# Mutations in a minibinder against a bacterial nucleotidyltransferase domain-containing protein

The target was a nucleotidyltransferase domain-containing protein from bacteria.

Target sequence: MSQISALGDLPPCTVEQINSVLRRFPEIRWVKLYGSRAMGRHRPGSDIDLAFSAPHDCSAALAGALEDLPTPYLVDVTHWESLRHEGLRRHIATVGLPWPEAHGHP

Starting binder sequence: PPLSPELIRKFEDLASRVAAKSRAGEMSLELWIAFFKEYKDLRKEAGPEDDLIDDVAAFMASEYENWLARLAQ

Co-folded model of the target and the binder:
């Protein structure tokens, strides 16, 4: 838990808020952080870019739930299996960092 | 390109209203969610990164954490 605070330079409270939403979507197989925060090129207010794997595209419901969180960060979610943009797929595959507590929760 | 004067004014007004409610002890979870939604709408409108935007985000995040800490007492 304490090691989560280094991920993307995000406050632990923000990570837990996001995880509370992710737990409502047990069909999610994995989540990866990508974009400027994954590359260490972010500003303090930079967006949180998440890619997720799931058998069906639940991105609309997931995005709606994340938008309601009491945090200033915009959380942008991308469904991996539906993603067609080759440049973005390569970026996520190359720089994507595993998001904690989204990996195979029982 | 730099933020428009209109957007600068909106971000500063938001920060001022958050500070005023916080000083008055008038915050609630519902009000925080509303303030954060307003911030997110402005952030989407702004597009480019800016020091003012970063400062407002940091301020609001810090005030929210302080508010949570006071509730736990």
């Amino acid at each position: 838990m304490s090691q989560i605070s280094a991920l993307g330079d995000l406050p632990p409270c923000t990570v837990e808020q996001i995880n509370s939403v992710l737990r409502r979507f047990p069909e999610i197989r994995w989540v990866k952080l990508y974009g400027s925060r994954a590359m260490g090129r972010h500003r303090p207010g930079s967006d949180i870019d998440l890619a997720f794997s799931a058998p069906h595209d639940c991105s609309a419901a997931l995005a709606g739930a994340l938008e309601d969180l009491p945090t200033p960060y915009l959380v942008d979610v991308t469904h991996w299996e539906s993603l067609r943009h080759e440049g973005l797929r390569r970026h996520i595959a190359t720089v994507g960092l595993p998001w904690p507590e989204a990996h195979g929760h029982p | 390109p730099p933020l428009s004067p209109e957007l600068i004014r909106k971000f500063e007004d938001l920060a001022s209203r958050v500070a005023a409610k916080s000083r008055a002890g008038e915050m609630s979870l519902e009000l925080w969610i509303a303030f954060f939604k307003e911030y997110k709408d402005l952030r989407k409108e702004a597009g480019p990164e800016d020091d003012l935007i970063d400062d407002v985000a940091a301020f609001m995040a810090s005030e929210y954490e302080n508010w949570l800490a006071r509730l736990a007492q």

All structures and outcomes below were predicted by computation, and none was tested experimentally.

## Helix 2 and the surface around target P70

The first mutant carried I33K in binder helix 2, where the isoleucine only grazed target D68 and P70. Its predicted affinity was similar to that of the starting design, which remained the template, the best design so far and the basis for the next mutant. K33 brushed D68 alone, and binder K37 lost its packing and salt bridge with D68, suggesting that these contacts contributed little.

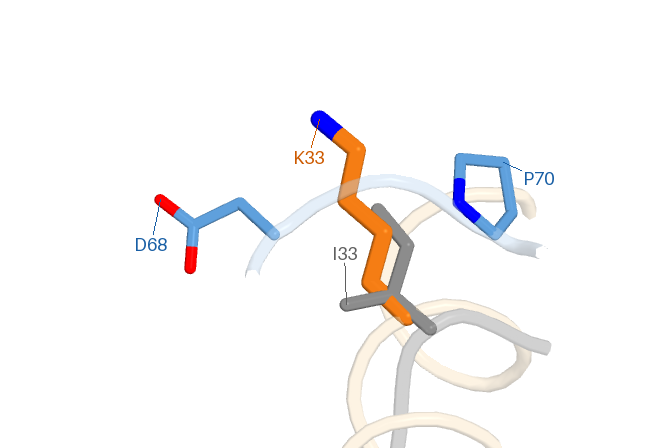
I33K beside target D68 and P70, with the old side chain in gray, the new one in orange and target residues in blue. Here and below, any dashes link polar atoms that lie close in one sampled model; the text counts only contacts that most of the models share.

F36R and R43H were combined in helix 2, where F36 had rested on target P70, T71 and P72, and binder R43 on target L74. Edited in this way, the binder was predicted to bind far less strongly. It could not be placed reliably on the target. A charged side chain probably suited the proline-rich loop poorly, although the effects of the two mutations could not be separated.

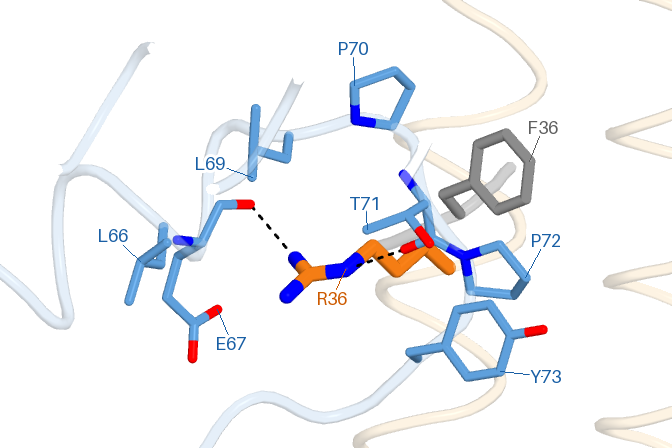
F36R with the target segment from L69 to Y73.

F36Y added only a hydroxyl to the ring that lay against target P70, T71 and P72. Predicted recognition of the target deteriorated. No dependable binding geometry emerged, so the cause was uncertain, but the site may have lacked room or a hydrogen-bonding partner for the hydroxyl.

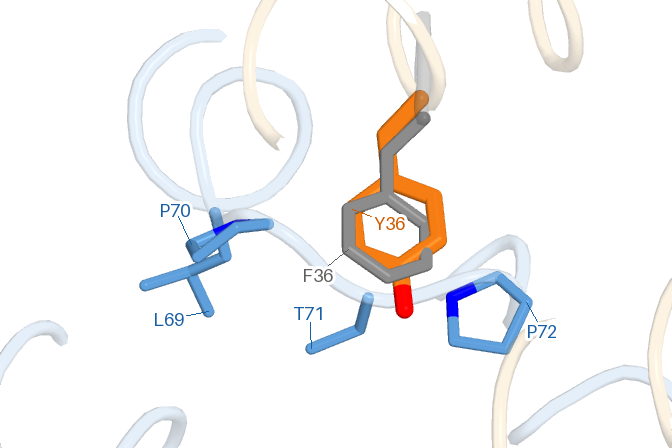
F36Y beside target L69, P70, T71 and P72.

K40G removed a helix 2 side chain that hydrogen-bonded to the backbone of target E67, L69 and T71 and lay against P72 and L74. With this mutation, the binder was expected to bind less tightly. Its position on the target became uncertain. Glycine could not replace an amino group reaching toward backbone carbonyls, and it may also have destabilized the helix.

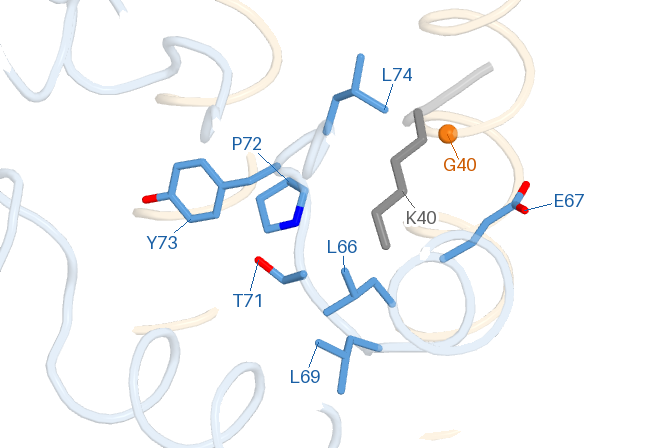
K40G among target E67, L69, T71, P72 and L74.

Y64V shortened a helix 3 residue that contacted target P70. The mutation was expected to leave the strength of the complex about unchanged, and it was not kept. V64 had no persistent target contact, and binder K37 stopped packing against target D68. Binder E49 shifted from target R43 to D47, gaining a backbone hydrogen bond but approaching a like charge. The tyrosine appeared dispensable in this template.

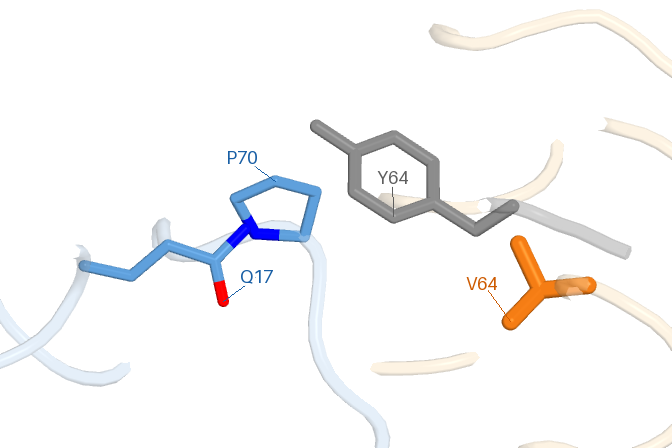
Y64V near target Q17 and P70.

I33A and K40R together altered the light contact with target D68 and P70 and the lysine bonded to the backbone of target E67, L69 and T71. Predicted affinity was far lower than that of the template, still the starting design. Without a reliable model of the complex, the loss could not be assigned to either mutation or explained by contacts.

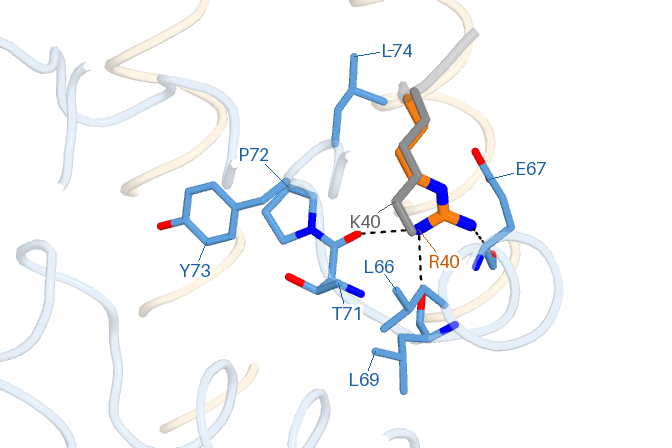
K40R with target E67, L69, T71, P72 and L74.

## Helix 3 and the flanks of helix 2

A61Q lengthened a helix 3 residue that sat against target P72. So edited, the binder was predicted to bind more strongly, and it became the template. Q61 retained P72 and also reached target P11, while binder I33 settled onto target P70. Binder K40 lost its contact with P72, and binder E49 its salt bridge with target R43. The longer side chain probably helped by spanning two separate target loops.

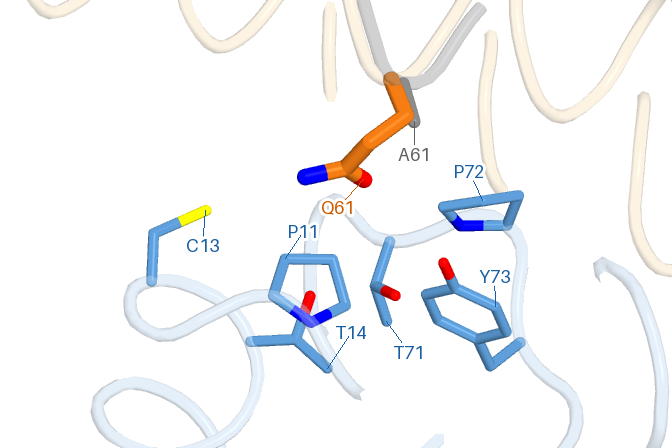
A61Q with target P11, C13, T14 and P72.

The next mutant paired I33K, at a residue now resting on target P70, with K44R, at a helix 2 lysine that formed a salt bridge with target E67 and touched L74. Predicted recognition improved, and both mutations were carried forward. Both positions kept their partners. Binder E49 regained its salt bridge with target R43, while binder K37 lost its own with target D68. Since I33K had been neutral earlier, the broader charged group of arginine was a plausible cause, but K44R was not examined alone.

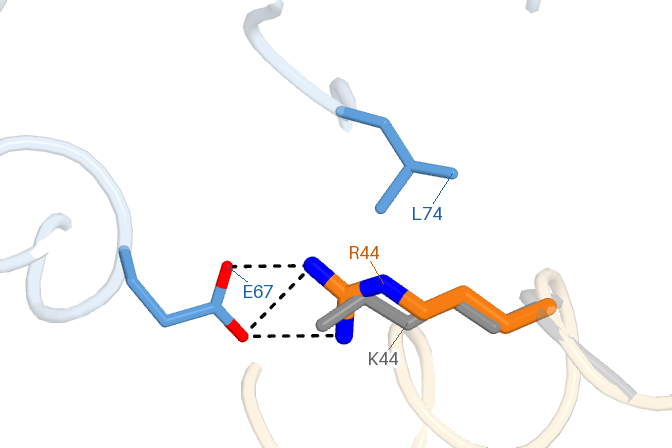
K44R beside target E67 and L74.

A58L enlarged a helix 3 alanine that had no lasting contact with the target. With leucine there, the binder was expected to bind more tightly, and this mutant became the template. L58 lay against target P44, and binder D54 gained packing against target R43. The leucine probably buried a nonpolar proline surface that alanine was too short to reach.

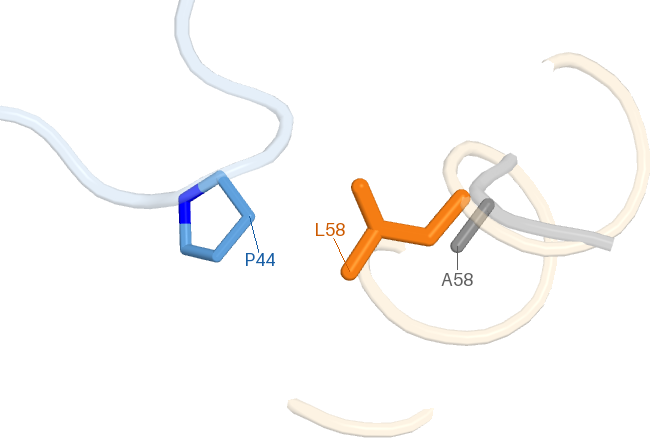
A58L next to target P44.

F36Q and K40N replaced the ring on target P70, T71 and P72 and the lysine that bonded to the backbone of target E67, L69 and T71. The pair was expected to weaken the complex greatly. No trustworthy bound arrangement was obtained. The result was consistent with a need for nonpolar packing at position 36 and a long hydrogen-bond donor at position 40, without showing which mattered more.

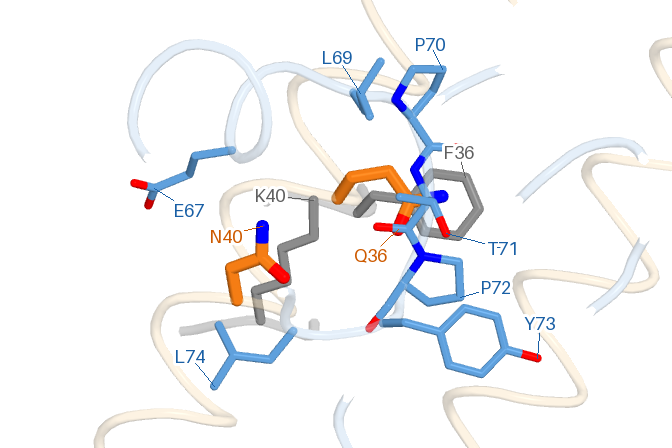
F36Q and K40N with target E67 and residues L69 to L74.

E65D removed one methylene from a helix 3 glutamate that packed against target C13. The variant had far lower predicted affinity than the template. D65 only skimmed C13, and binder Q61 lost its contact with target P11. Because the charge was conserved, reach seemed to matter here, although these modest contact changes did not fully explain so large a loss.

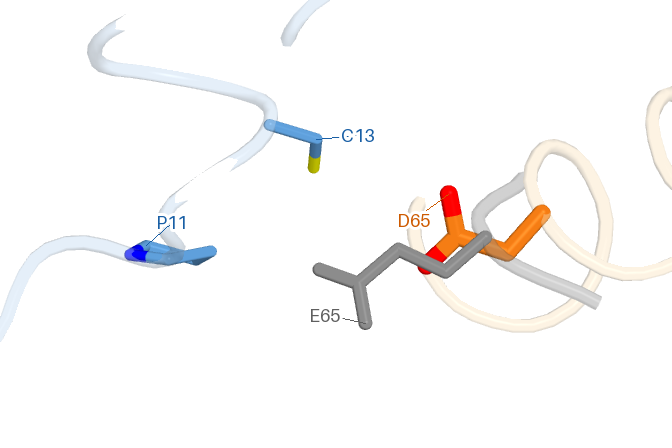
E65D near target P11 and C13.

## Helix 2 along target E67 to L74

R44G removed the binder arginine that paired with target E67 and lay against L74. The edited binder was predicted to bind less strongly. G44 made no sustained contact with the target. Both lysine and arginine had supplied a positive charge on a long aliphatic stem, and losing these features, perhaps along with some helix stability, was the likely cost.

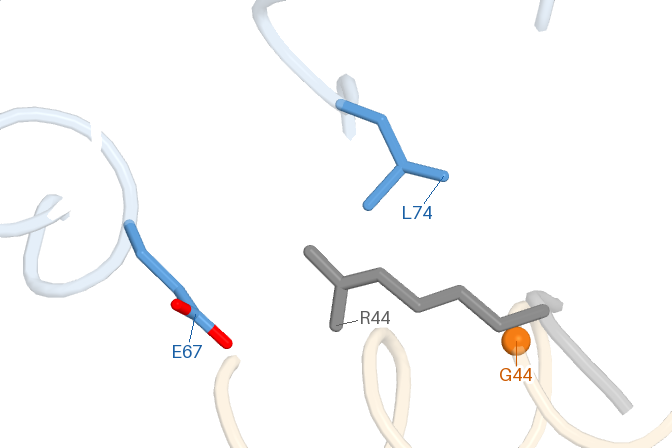
R44G with target E67 and L74.

L29W placed a bulky ring in helix 2 where leucine had contacted target P70. Recognition of the target was predicted to deteriorate. Despite its size, W29 found no stable partner on the target, suggesting that the rigid indole could not fit where leucine had met the proline.

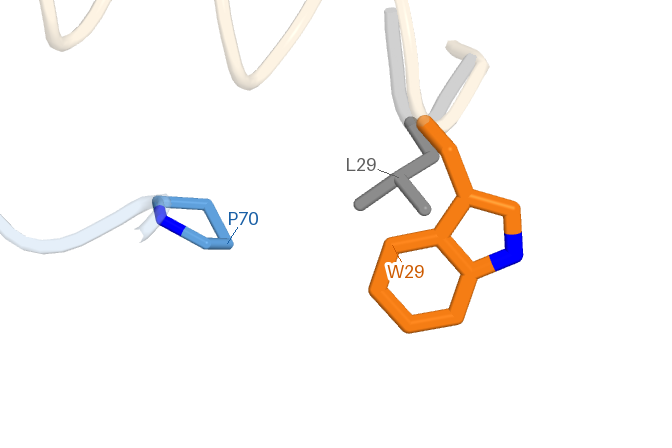
L29W beside target P70.

Y39V and K40I introduced branched nonpolar residues into helix 2. Y39 had rested on target P72, while K40 had bonded to the target backbone and touched T71 and L74. With both mutations, the binder was expected to bind far less tightly. V39 kept P72, I40 lay against target P72, Y73 and L74, and binder R43 gained hydrogen bonds to the backbone of target G45 and P72. These contacts apparently did not make up for the hydrogen bonds lost at position 40, though Y39V may have contributed.

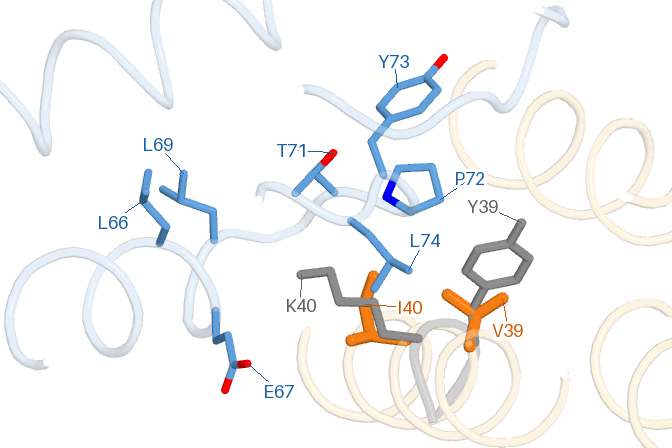
K40I and Y39V among target E67, L69, T71, P72, Y73 and L74.

Y39Q exchanged the ring on target P72 for a flexible amide. It was expected to leave the complex about as stable as before, and the template was retained. Q39 still packed against P72 and also hydrogen-bonded to its backbone. Binder K40 traded its hydrogen bond to target E67 for packing, and binder Y64 reached target C13. Gains and losses may have cancelled, and an aromatic ring did not appear necessary here.

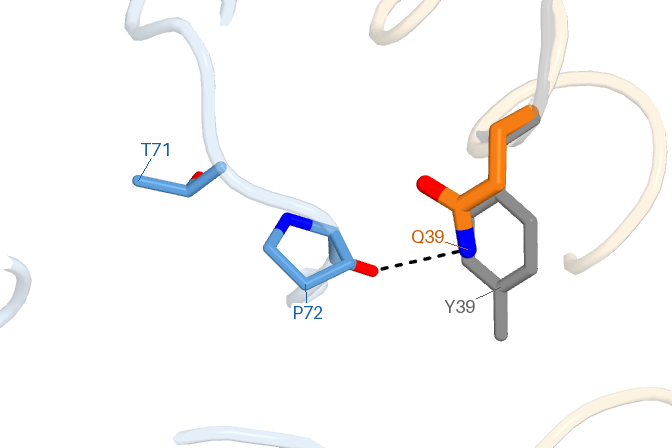
Y39Q next to target T71 and P72.

Y39Q was then combined with F36I, changing both the tyrosine on target P72 and the phenylalanine on P70, T71 and P72. Predicted affinity was far lower than that of the template. I36 touched the same residues as F36, Q39 again bonded to P72, and binder R43 gained hydrogen bonds to the backbone of target G45 and P72. As Y39Q alone had been neutral, the loss pointed to F36I, at least in this pairing. A flat ring probably fitted the prolines more closely than a branched chain with the same neighbors.

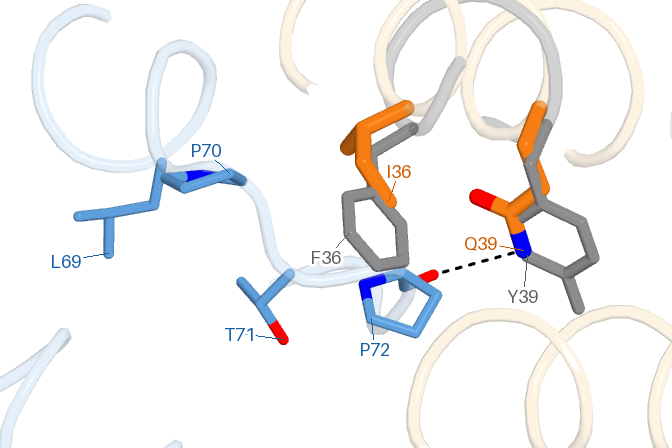
F36I and Y39Q with target L69, P70, T71 and P72.

K40R, this time alone, replaced the lysine that bonded to the backbone of target E67, L69 and T71 and contacted T71 and L74. This binder was predicted to bind more strongly and became the template. R40 preserved the backbone hydrogen bonds, added a salt bridge with E67 and packed against P72 and L74. Its guanidinium group could probably serve the carbonyls and the acid at once. The earlier loss with I33A and K40R may therefore have reflected I33A or the different template.

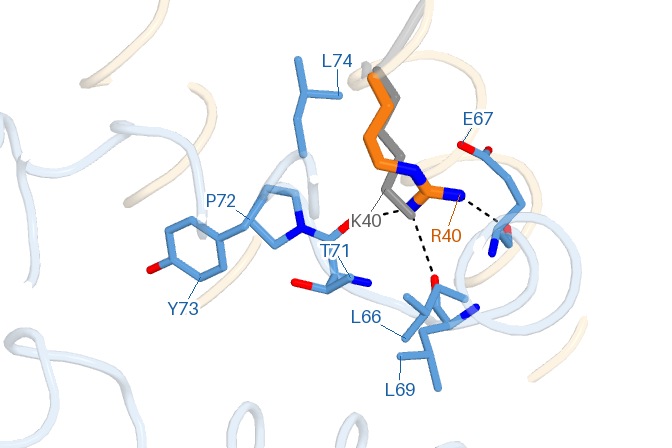
K40R among target E67, L69, T71, P72 and L74.

## The contacts with target D68 and R43

K33Y was paired with D54R in helix 3. In this template K33 lay against target D68, while D54 packed and formed a salt bridge with target R43 and hydrogen-bonded to the backbone of G45. Predicted recognition deteriorated sharply. The complex could not be modelled with confidence. Repulsion between the new arginine and target R43 was a likely cause, although a contribution from K33Y could not be excluded.

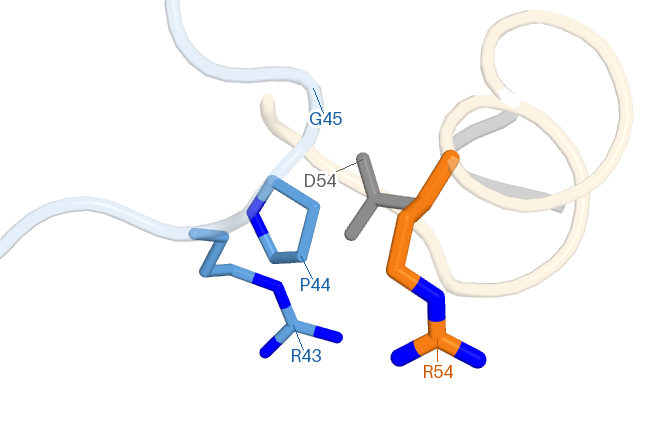
D54R beside target R43, P44 and G45.

## The interface as a whole

The best design in the series carried I33K, K40R, K44R, A58L and A61Q. It ranked far above the starting design, and its interface was predicted with confidence.

Final binder sequence: PPLSPELIRKFEDLASRVAAKSRAGEMSLELWKAFFKEYRDLRREAGPEDDLIDDVALFMQSEYENWLARLAQ

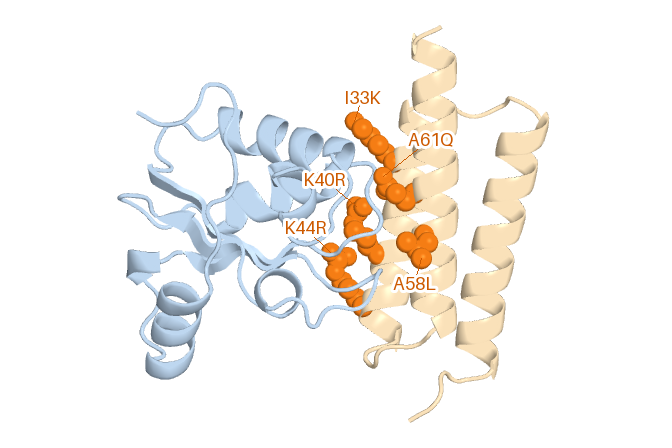
The final complex, with the target in pale blue, the binder in pale orange and side chains that differ from the start as orange spheres.

The predictions favored a binder built around the target segment from E67 to L74. At its center were phenylalanine at binder position 36, lying on the proline-rich loop, and a long, positively charged hydrogen-bond donor at position 40, preferably arginine in the final background. They were supported by leucine at 29 against target P70 and a long basic residue at 44 beside target E67.

On helix 3, the predictions favored side chains long enough to reach neighboring surfaces: leucine at 58 for target P44, glutamine at 61 for P11 and P72, and glutamate at 65 for C13. Acidic binder residues E49, D51 and D54 surrounded target R43, although none was varied alone. Positions 33, 39 and 64 tolerated lysine, glutamine and valine, respectively.

The models argued against replacing F36, removing the donor at 40, placing glycine at 44 or tryptophan at 29, shortening E65 and, less certainly, reversing the charge at 54.